Interviewer: The target is a MoaD/ThiS family protein from Gudongella oleilytica: MKIYVKYLGVMDYDLPLEIIINEGSTIKNLFDEILDDDKELFNSVFLVNNLPASLEQELKEGDTLLILQVLGGG

The starting antibody Fv, numbered sequentially along each chain, is: VH: QVQLQESGPGLVKPSETLSLTCAVSGYSDSGGYMWGWIRQPPGKGLEWIGSIYLNEIPAYNPSLKSRVTISVDTSKNQFSLKLSSVTAADTAVYYCAGGEVLYVSFDNWGQGTLVTVSS VL: QSVLTQPPSVSAAPGQKVTISCSGSSSVKNMDDGSWYQQLPGTAPKKLIYDVSKRASGIPDRFSGSKSGTSATLGITGLQTGDEADYYCGTALSPYLYVFGGGTKLEIK

Predicted starting complex, target first:
């Protein structure tokens, strides 16, 4: 299934704008498979279609995943 | 449908704190939104003061960061600006604004309120 | 020292077209989040363009946006006297830093 990814943060990740993943994948599965060993992304705020989401949320065809990096203390 | 309106004193003395409130209506707090303050000195351009993401994550213009606080009162559907230690350089029209975090842009703007810093 | 540089003014006749540039300084990585705002005299700004090239609701297709490298461009065709305004570009440099350009006065002559 195809999903769209947007990253709002200061890290220089080489993230594709469009990602093909297995049906039934969660946000956590996406990062475990594609961004191996990068724990900084797990400390981000995630939005799916502009709604707050957890790492355990399943992604669906055409979803937009926004990754907002939380800098300490704001 | 989102409507914003600034309120607060139009005159502030030097060295005091400028305090403004923005009343928000026509918005359901479903997440994914940011609120901001932008100012415009008379005859000059727009200056971003700061924003607050998801009602809890503030971001401030580095040139103002030590003097700025933005906060949200969700029970009143309001957010506020405090700018401490003001000088004449802080005289401006102050706008509150809001937009979706996804696009990081300001969709809805208040009408603006002039704040004059004068003895 | 402006992070986003715009020409102070541009002018054109009714019915013509104009472009307004927004050039990023060396501190600007890209214009992927570029937006454009119109400020009519005596009013609050209004969003015209967001996400580089998407028009805000109710904005006619005579307004267009594009980017190249660290620069953004607003295009306005079929100029009308009601288009006389100040135009600002803006972008997020990071999730925690937003910046406006210095503004461009559009004069219709």
């Amino acid at each position: 299934m195809k999903i769209y990814v947007k990253y709002l943060g200061v890290m220089d990740y080489d993230l594709p704008l469009e990602i093909i993943i297995n049906e039934g994948s969660t946000i956590k599965n996406l990062f475990d498979e594609i961004l191996d060993d990068d724990k900084e992304l797990f400390n981000s705020v995630f939005l799916v279609n502009n709604l707050p989401a957890s790492l355990e949320q399943e992604l669906k065809e055409g979803d937009t995943l926004l990754i907002l990096q939380v800098l300490g203390g704001g | 449908q989102v409507q914003l309106q600034e309120s607060g004193p139009g005159l502030v003395k030097p060295s005091e704190t400028l305090s403004l409130t923005c009343a928000v209506s026509g918005y359901s707090d479903s997440g994914g939104y940011m609120w901001g303050w932008i100012r415009q000195p008379p005859g000059k351009g727009l200056e971003w003061i700061g924003s607050i993401y998801l009602n809890e994550i503030p971001a401030y213009n580095p040139s103002l960061k030590s003097r700025v606080t933005i906060s949200v009162d969700t029970s009143k559907n309001q957010f506020s600006l405090k700018l401490s230690s003001v000088t004449a350089a802080d005289t401006a029209v102050y706008y509150c604004a809001g937009g979706e975090v996804l696009y990081v842009s300001f969709d809805n703007w208040g009408q603006g309120t002039l704040v004059t810093v004068s003895s | 020292q402006s992070v986003l540089t715009q020409p102070p003014s541009v002018s054109a006749a009714p019915g013509q077209k104009v472009t307004i540039s927004c050039s990023g300084s060396s501190s600007v990585k890209n214009m992927d989040d570029g937006s454009w705002y119109q400020q009519l005299p005596g009013t609050a700004p209004k969003k015209l363009i967001y996400d580089v090239s998407k028009r805000a609701s109710g904005i006619p297709d005579r307004f267009s946006g594009s980017k190249s490298g660290t620069s953004a461009t607003l295009g306005i065709t079929g100029l009308q006297t009601g288009d006389e305004a100040d135009y600002y570009c803006g972008t997020a440099l990071s999730p925690y830093l937003y910046v406006f350009g210095g503004g461009t006065k559009l004069e219709i002559k």

Designer: The structures and binding effects here are all model predictions, so experiments might show something different.

Interviewer: Would the binder bind better or worse after VH G32S + VL Y96L?

Designer: Neither, the prediction is similar. In CDR-H1, serine keeps the backbone hydrogen bond to target N50 and adds another. In CDR-L3, leucine gives up tyrosine's hydrogen bonds to the backbone of target Q69 and L71 and rests against L68. Gains and losses may cancel, and the starting design remains the incumbent.

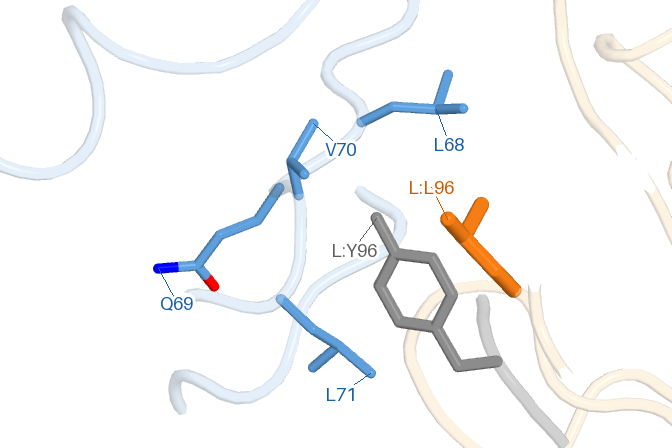
VL Y96L beside target L68, Q69, V70 and L71, with the old side chain gray, the new one orange and the target's residues blue. These views use one predicted model apiece and draw its polar contacts as dashes; the text goes by what most predictions agree on, which may be fewer bonds.

Interviewer: Would you expect VL Y96L alone to help engage the target?

Designer: No, predicted engagement seems unaffected. Leucine meets target L8 and L68, while neighboring VL S94 gains a hydrogen bond to the backbone of G9. These may compensate for the lost tyrosine bonds.

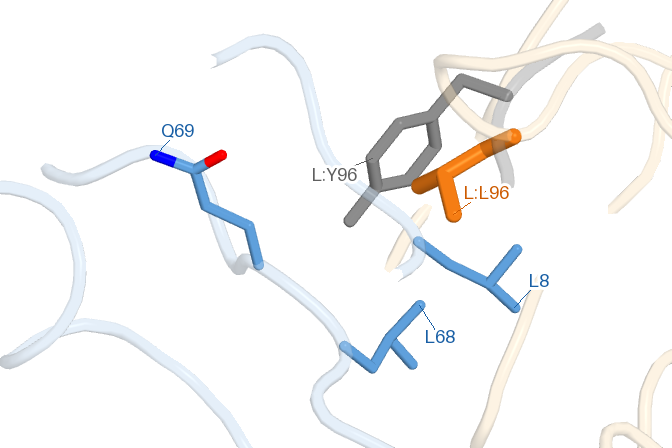
VL Y96L near target L8, L68 and Q69, with the old binder laid onto the new pose.

Interviewer: Is VH G31S deleterious to binding?

Designer: No, it is predicted to be neutral. The glycine only grazes target N50, so there may be little to lose, though the mutant's placement is too uncertain to say what serine does.

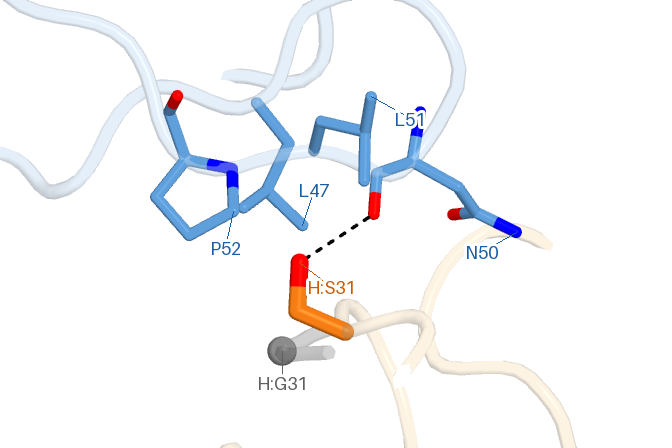
VH G31S near target L47, N50, L51 and P52.

Interviewer: Weaker or stronger: the binder with VL D33E + P95W?

Designer: Weaker, by prediction. In the incumbent, VL D33 in CDR-L1 forms a salt bridge with target K6, and VL P95 nestles against target L8, G9 and L68. Tryptophan might be too bulky there, but without a reliable pose I can't assign blame.

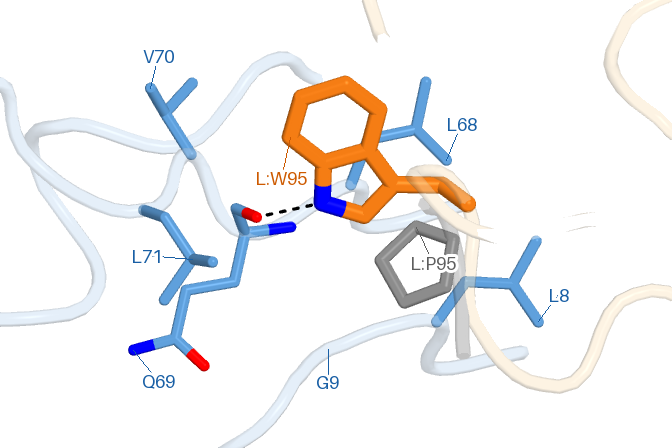
VL P95W near target L8, G9, L68 and Q69.

Interviewer: Better or worse after VH E100L + L102K?

Designer: Worse, the model suggests. In CDR-H3, VH E100 only brushes target N50, but VH L102 lies against target L66 and makes a backbone hydrogen bond to K6. Lysine would bring positive charge beside that target lysine and a hydrophobic patch. That is a plausible cost, though the mutant has no dependable pose.

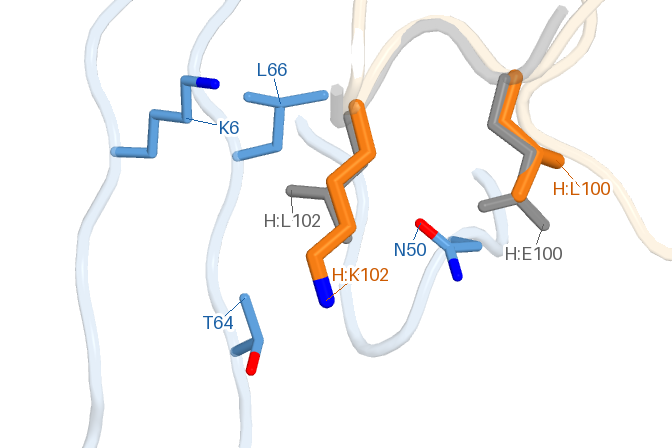
VH E100L + L102K near target K6, N50, T64 and L66.

Interviewer: Should VH V101I + VL Y96L help?

Designer: No, expect little change. Isoleucine extends valine's contact with target L66 to L47 and L68, while the leucine trades tyrosine's hydrogen bonds for contact with target L68 and V70. The extra hydrophobic contact brings no net gain, and the starting design still stands.

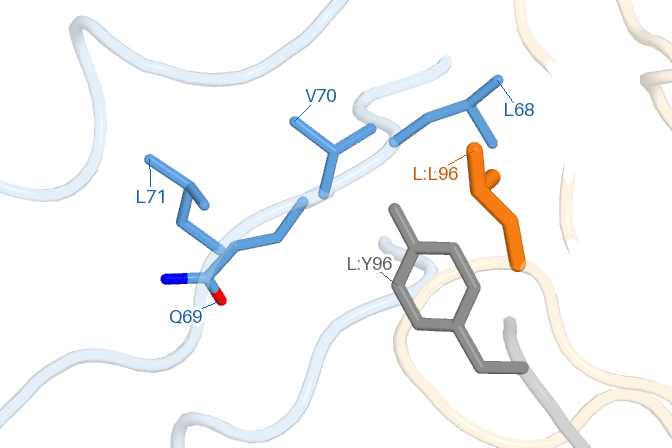
VL Y96L near target L68, Q69, V70 and L71.

Interviewer: Is VH L102W + V104M deleterious?

Designer: No, it is predicted to be highly advantageous, and it becomes the incumbent. Tryptophan keeps the backbone bond to target K6 and spreads across Y4, V5, K6, T64, L65 and L66, where leucine covered just L66. Methionine touches target L8, as valine did, and VH L54 gains contact with target L47. A broad ring covering the target's strands seems the likeliest cause, though the substitutions come together.

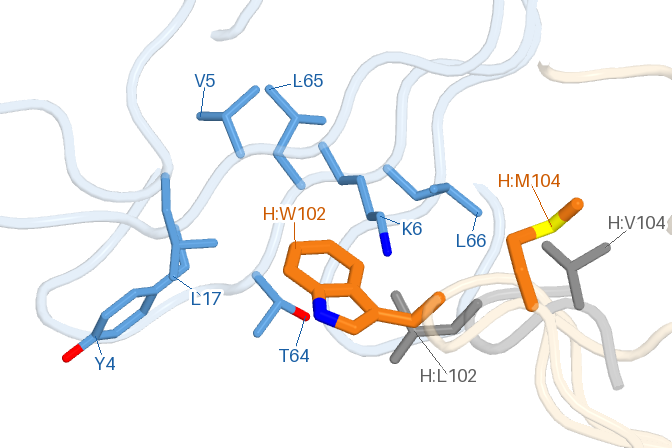
VH L102W + V104M with target Y4, V5, K6, L17, T64, L65 and L66.

Interviewer: Weaker or stronger with VH G31T + W102F?

Designer: Much weaker in the prediction. Phenylalanine holds on to target K6, T64 and L66 but no longer reaches Y4, V5 or L65. Threonine adds contact with target P52. I suspect the smaller ring leaves too much of the strand surface uncovered, but threonine's share is unknown.

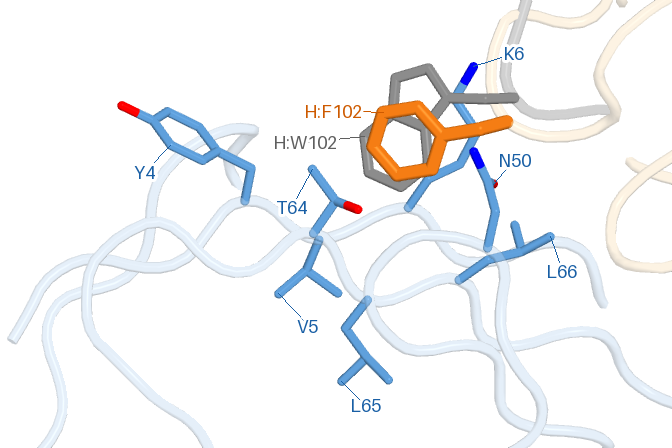
VH W102F with target Y4, V5, K6, T64, L65 and L66.

Interviewer: Would binding be better or worse after VL Y96W?

Designer: Worse, as modelled. Tryptophan touches target G9, V10, Q69 and L71, but loses tyrosine's hydrogen bond to the Q69 backbone. Leucine lost that bond without penalty in the starting design, so the larger ring's fit may also matter.

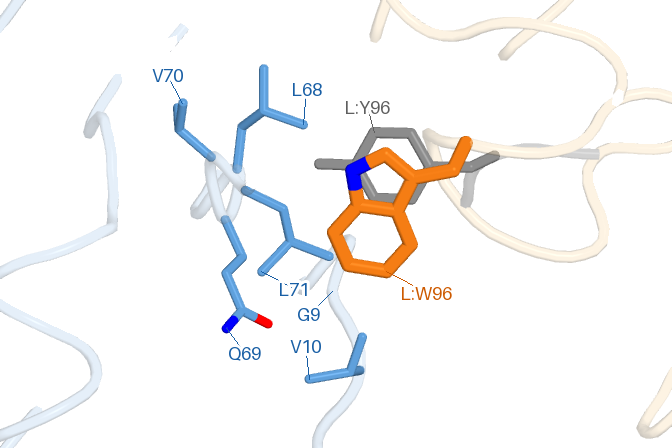
VL Y96W near target G9, V10, Q69 and L71.

Interviewer: Would you expect VH Y103S + VL Y96F to help?

Designer: No, it should hinder engagement, going by the prediction. Phenylalanine lies along target Q69, V70 and L71 but has no hydroxyl to bond with the backbone. VH 103 scarcely reaches target K6 in either form, though its ring might support CDR-H3. Either loss could outweigh a new salt bridge from VL D51 to target K6.

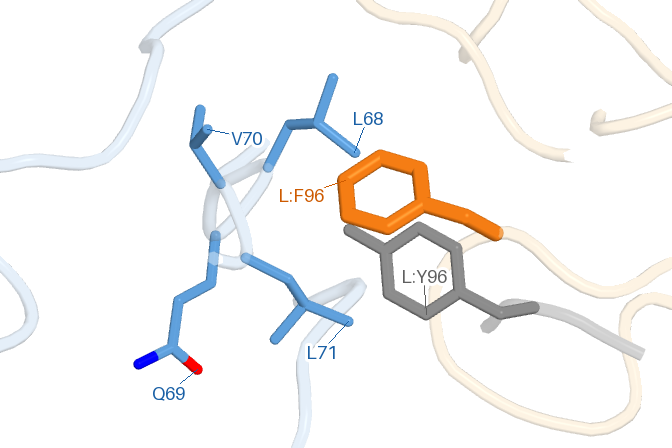
VL Y96F near target Q69, V70 and L71.

Interviewer: Is VL D33E deleterious by itself?

Designer: No, it comes out neutral in the model. The longer glutamate loses the salt bridge and only skims target K6, so that bridge seems dispensable here. This casts suspicion on VL P95W in the earlier pair, although the incumbent has since changed.

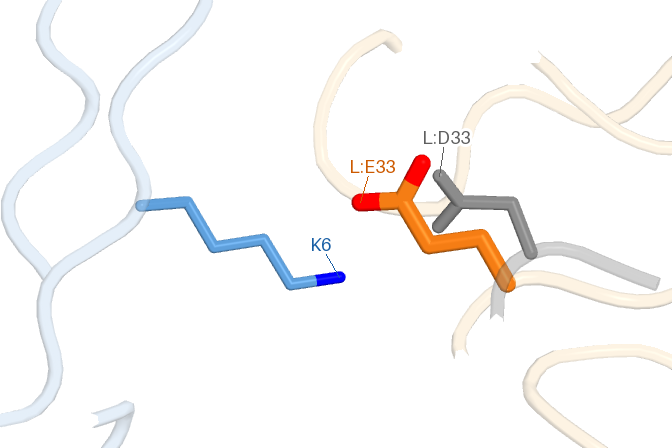
VL D33E beside target K6.

Interviewer: Weaker or stronger with VL P95L?

Designer: Neither, by prediction. Leucine exchanges proline's contacts with target L8 and G9 for L68. VH V101 also gains L68, while VL Y96 loses its bond to target Q69. It looks like an even trade, so the incumbent stays.

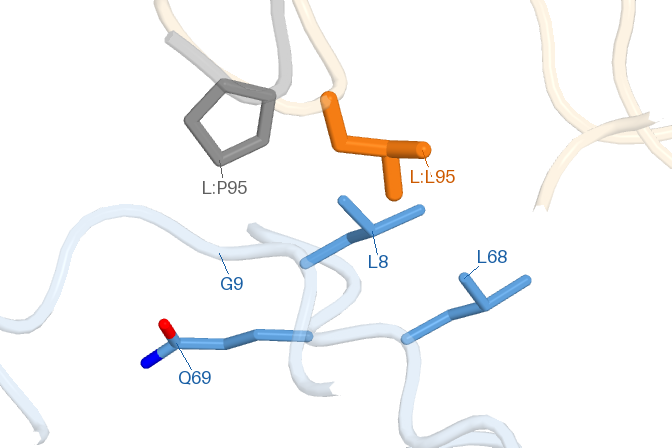
VL P95L near target L8, G9, L68 and Q69.

Interviewer: Better or worse after VH G32L + L54Y?

Designer: Far worse, the model says. VH G32 sits at the edge of target L47 and N50, and VH L54 in CDR-H2 fits against target V45, L47 and L68. Enlarging both could crowd the area around L47, but that is a guess, since no trustworthy pose emerges.

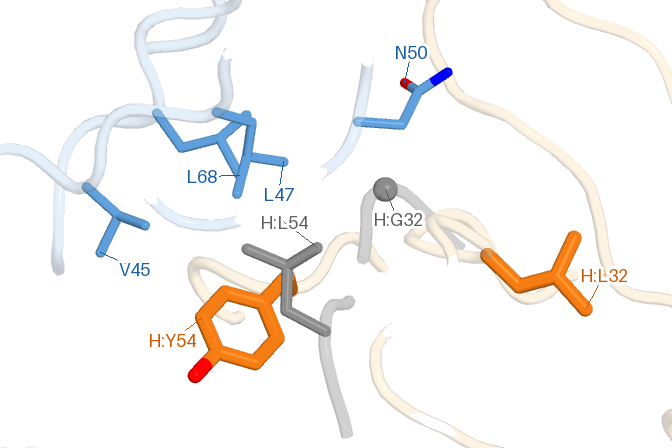
VH G32L + L54Y near target V45, L47, N50 and L68.

Interviewer: Should VH G31N + VL S94N help engage the target?

Designer: Yes, it is expected to help, and this mutant is the new incumbent. VH N31 reaches target P52, and VL N94 meets target V10, where serine had no lasting contact. Both may extend the interface onto the target's loops. Threonine at VH 31 also reached P52 in a mutant that fared poorly, so that contact guarantees nothing, and neither asparagine can take sole credit.

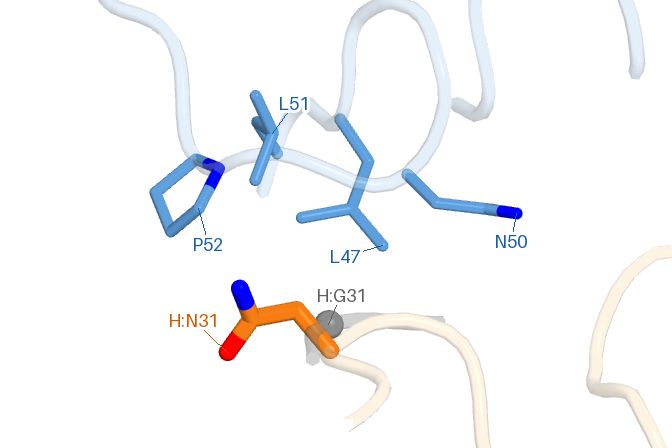
VH G31N near target L47, N50, L51 and P52.

Interviewer: Is VL D33Y + Y96Q deleterious?

Designer: Yes, severely so in the prediction. VL Y33 replaces the salt bridge with packing against target K6 and L8 and a bond to the Y7 backbone, while VL D51 takes up pairing with K6. Glutamine keeps contact with target L71 but loses the bonds to the Q69 and L71 backbone. A flexible polar chain may be a poor stand-in for that ring, though VL Y33 could also contribute.

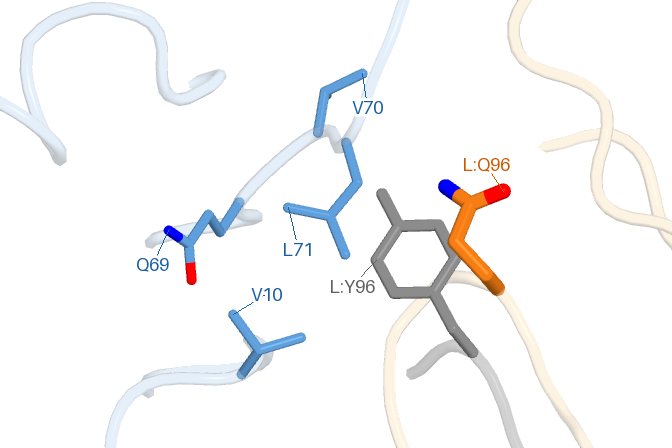
VL Y96Q near target V10, Q69, V70 and L71.

Interviewer: Weaker or stronger with VH V101W + VL Y96I?

Designer: Predicted to be much weaker, and the model can't place it with confidence. Tryptophan may overfill valine's spot on target L66, where the smaller isoleucine was tolerated. At VL 96, isoleucine cannot supply tyrosine's side-chain hydrogen bonds. I can't separate the effects.

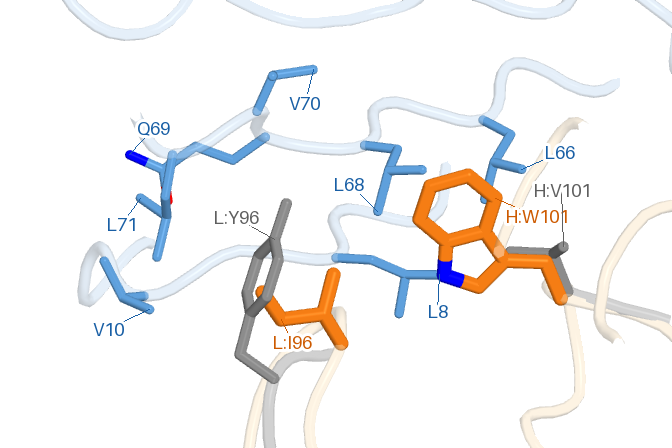
VH V101W + VL Y96I near target L66, L68, Q69 and L71, with the mutant laid onto the earlier design's pose.

Interviewer: Would the binder bind better or worse after VL P95M?

Designer: Better, according to the model, so it becomes the incumbent. Methionine keeps proline's contacts with target L8, G9 and L68, adds Q69, and forms a backbone-to-backbone hydrogen bond with L8. Proline has no backbone NH to donate, but leucine has one and brought no gain, so methionine's slender, flexible chain probably matters too. Elsewhere, VH W102 swaps target L65 for L17, and VH Y53 and L54 lose contact with target L68 and V45, respectively.

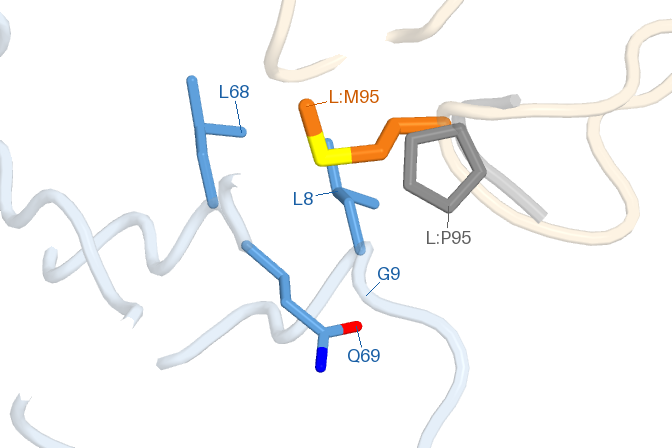
VL P95M with target L8, G9, L68 and Q69.

Interviewer: Which design is best overall?

Designer: That one, carrying VH G31N + L102W + V104M and VL S94N + P95M. It is predicted to bind far better than the start, with a confidently modelled interface. Its sequence is: VH: QVQLQESGPGLVKPSETLSLTCAVSGYSDSNGYMWGWIRQPPGKGLEWIGSIYLNEIPAYNPSLKSRVTISVDTSKNQFSLKLSSVTAADTAVYYCAGGEVWYMSFDNWGQGTLVTVSS VL: QSVLTQPPSVSAAPGQKVTISCSGSSSVKNMDDGSWYQQLPGTAPKKLIYDVSKRASGIPDRFSGSKSGTSATLGITGLQTGDEADYYCGTALNMYLYVFGGGTKLEIK

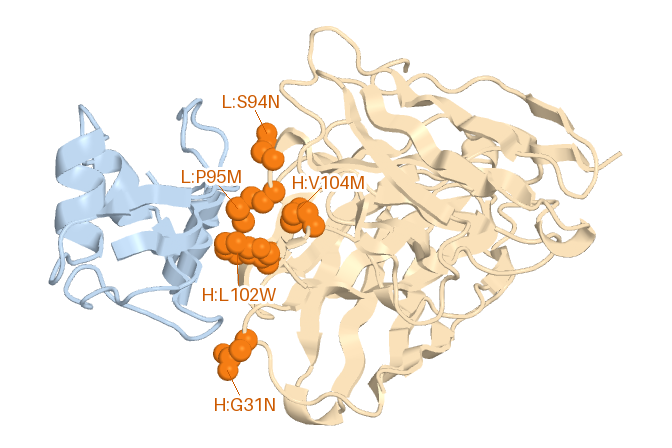
The whole final complex, with the target pale blue, the binder pale orange and the side chains that differ from the start as orange spheres.

Interviewer: What does this target want from a binder?

Designer: The predictions favor broad hydrophobic cover of its strands, secured by backbone hydrogen bonds. That means tryptophan at VH 102, over target Y4 to K6, T64 and L66, with modest aliphatic residues at VH 54 and 101 against target L47, L68 and L66. Around target L8, they favor methionine at VL 95, with another at VH 104 carried along with the tryptophan. Tyrosine at VL 96 suits the backbone of target Q69 and L71, and no replacement improves on it. The asparagines at VH 31 and VL 94 help as a pair. VL D33 and D51 meet target K6, and VL K29 pairs with target D12, though the D33 bridge appears expendable.

They argue against tryptophan at VL 96. More tentatively, since these come in pairs, avoid lysine or a smaller ring at VH 102, glutamine at VL 96, and bulky residues at VH 32, 54 and 101 or VL 33 and 95.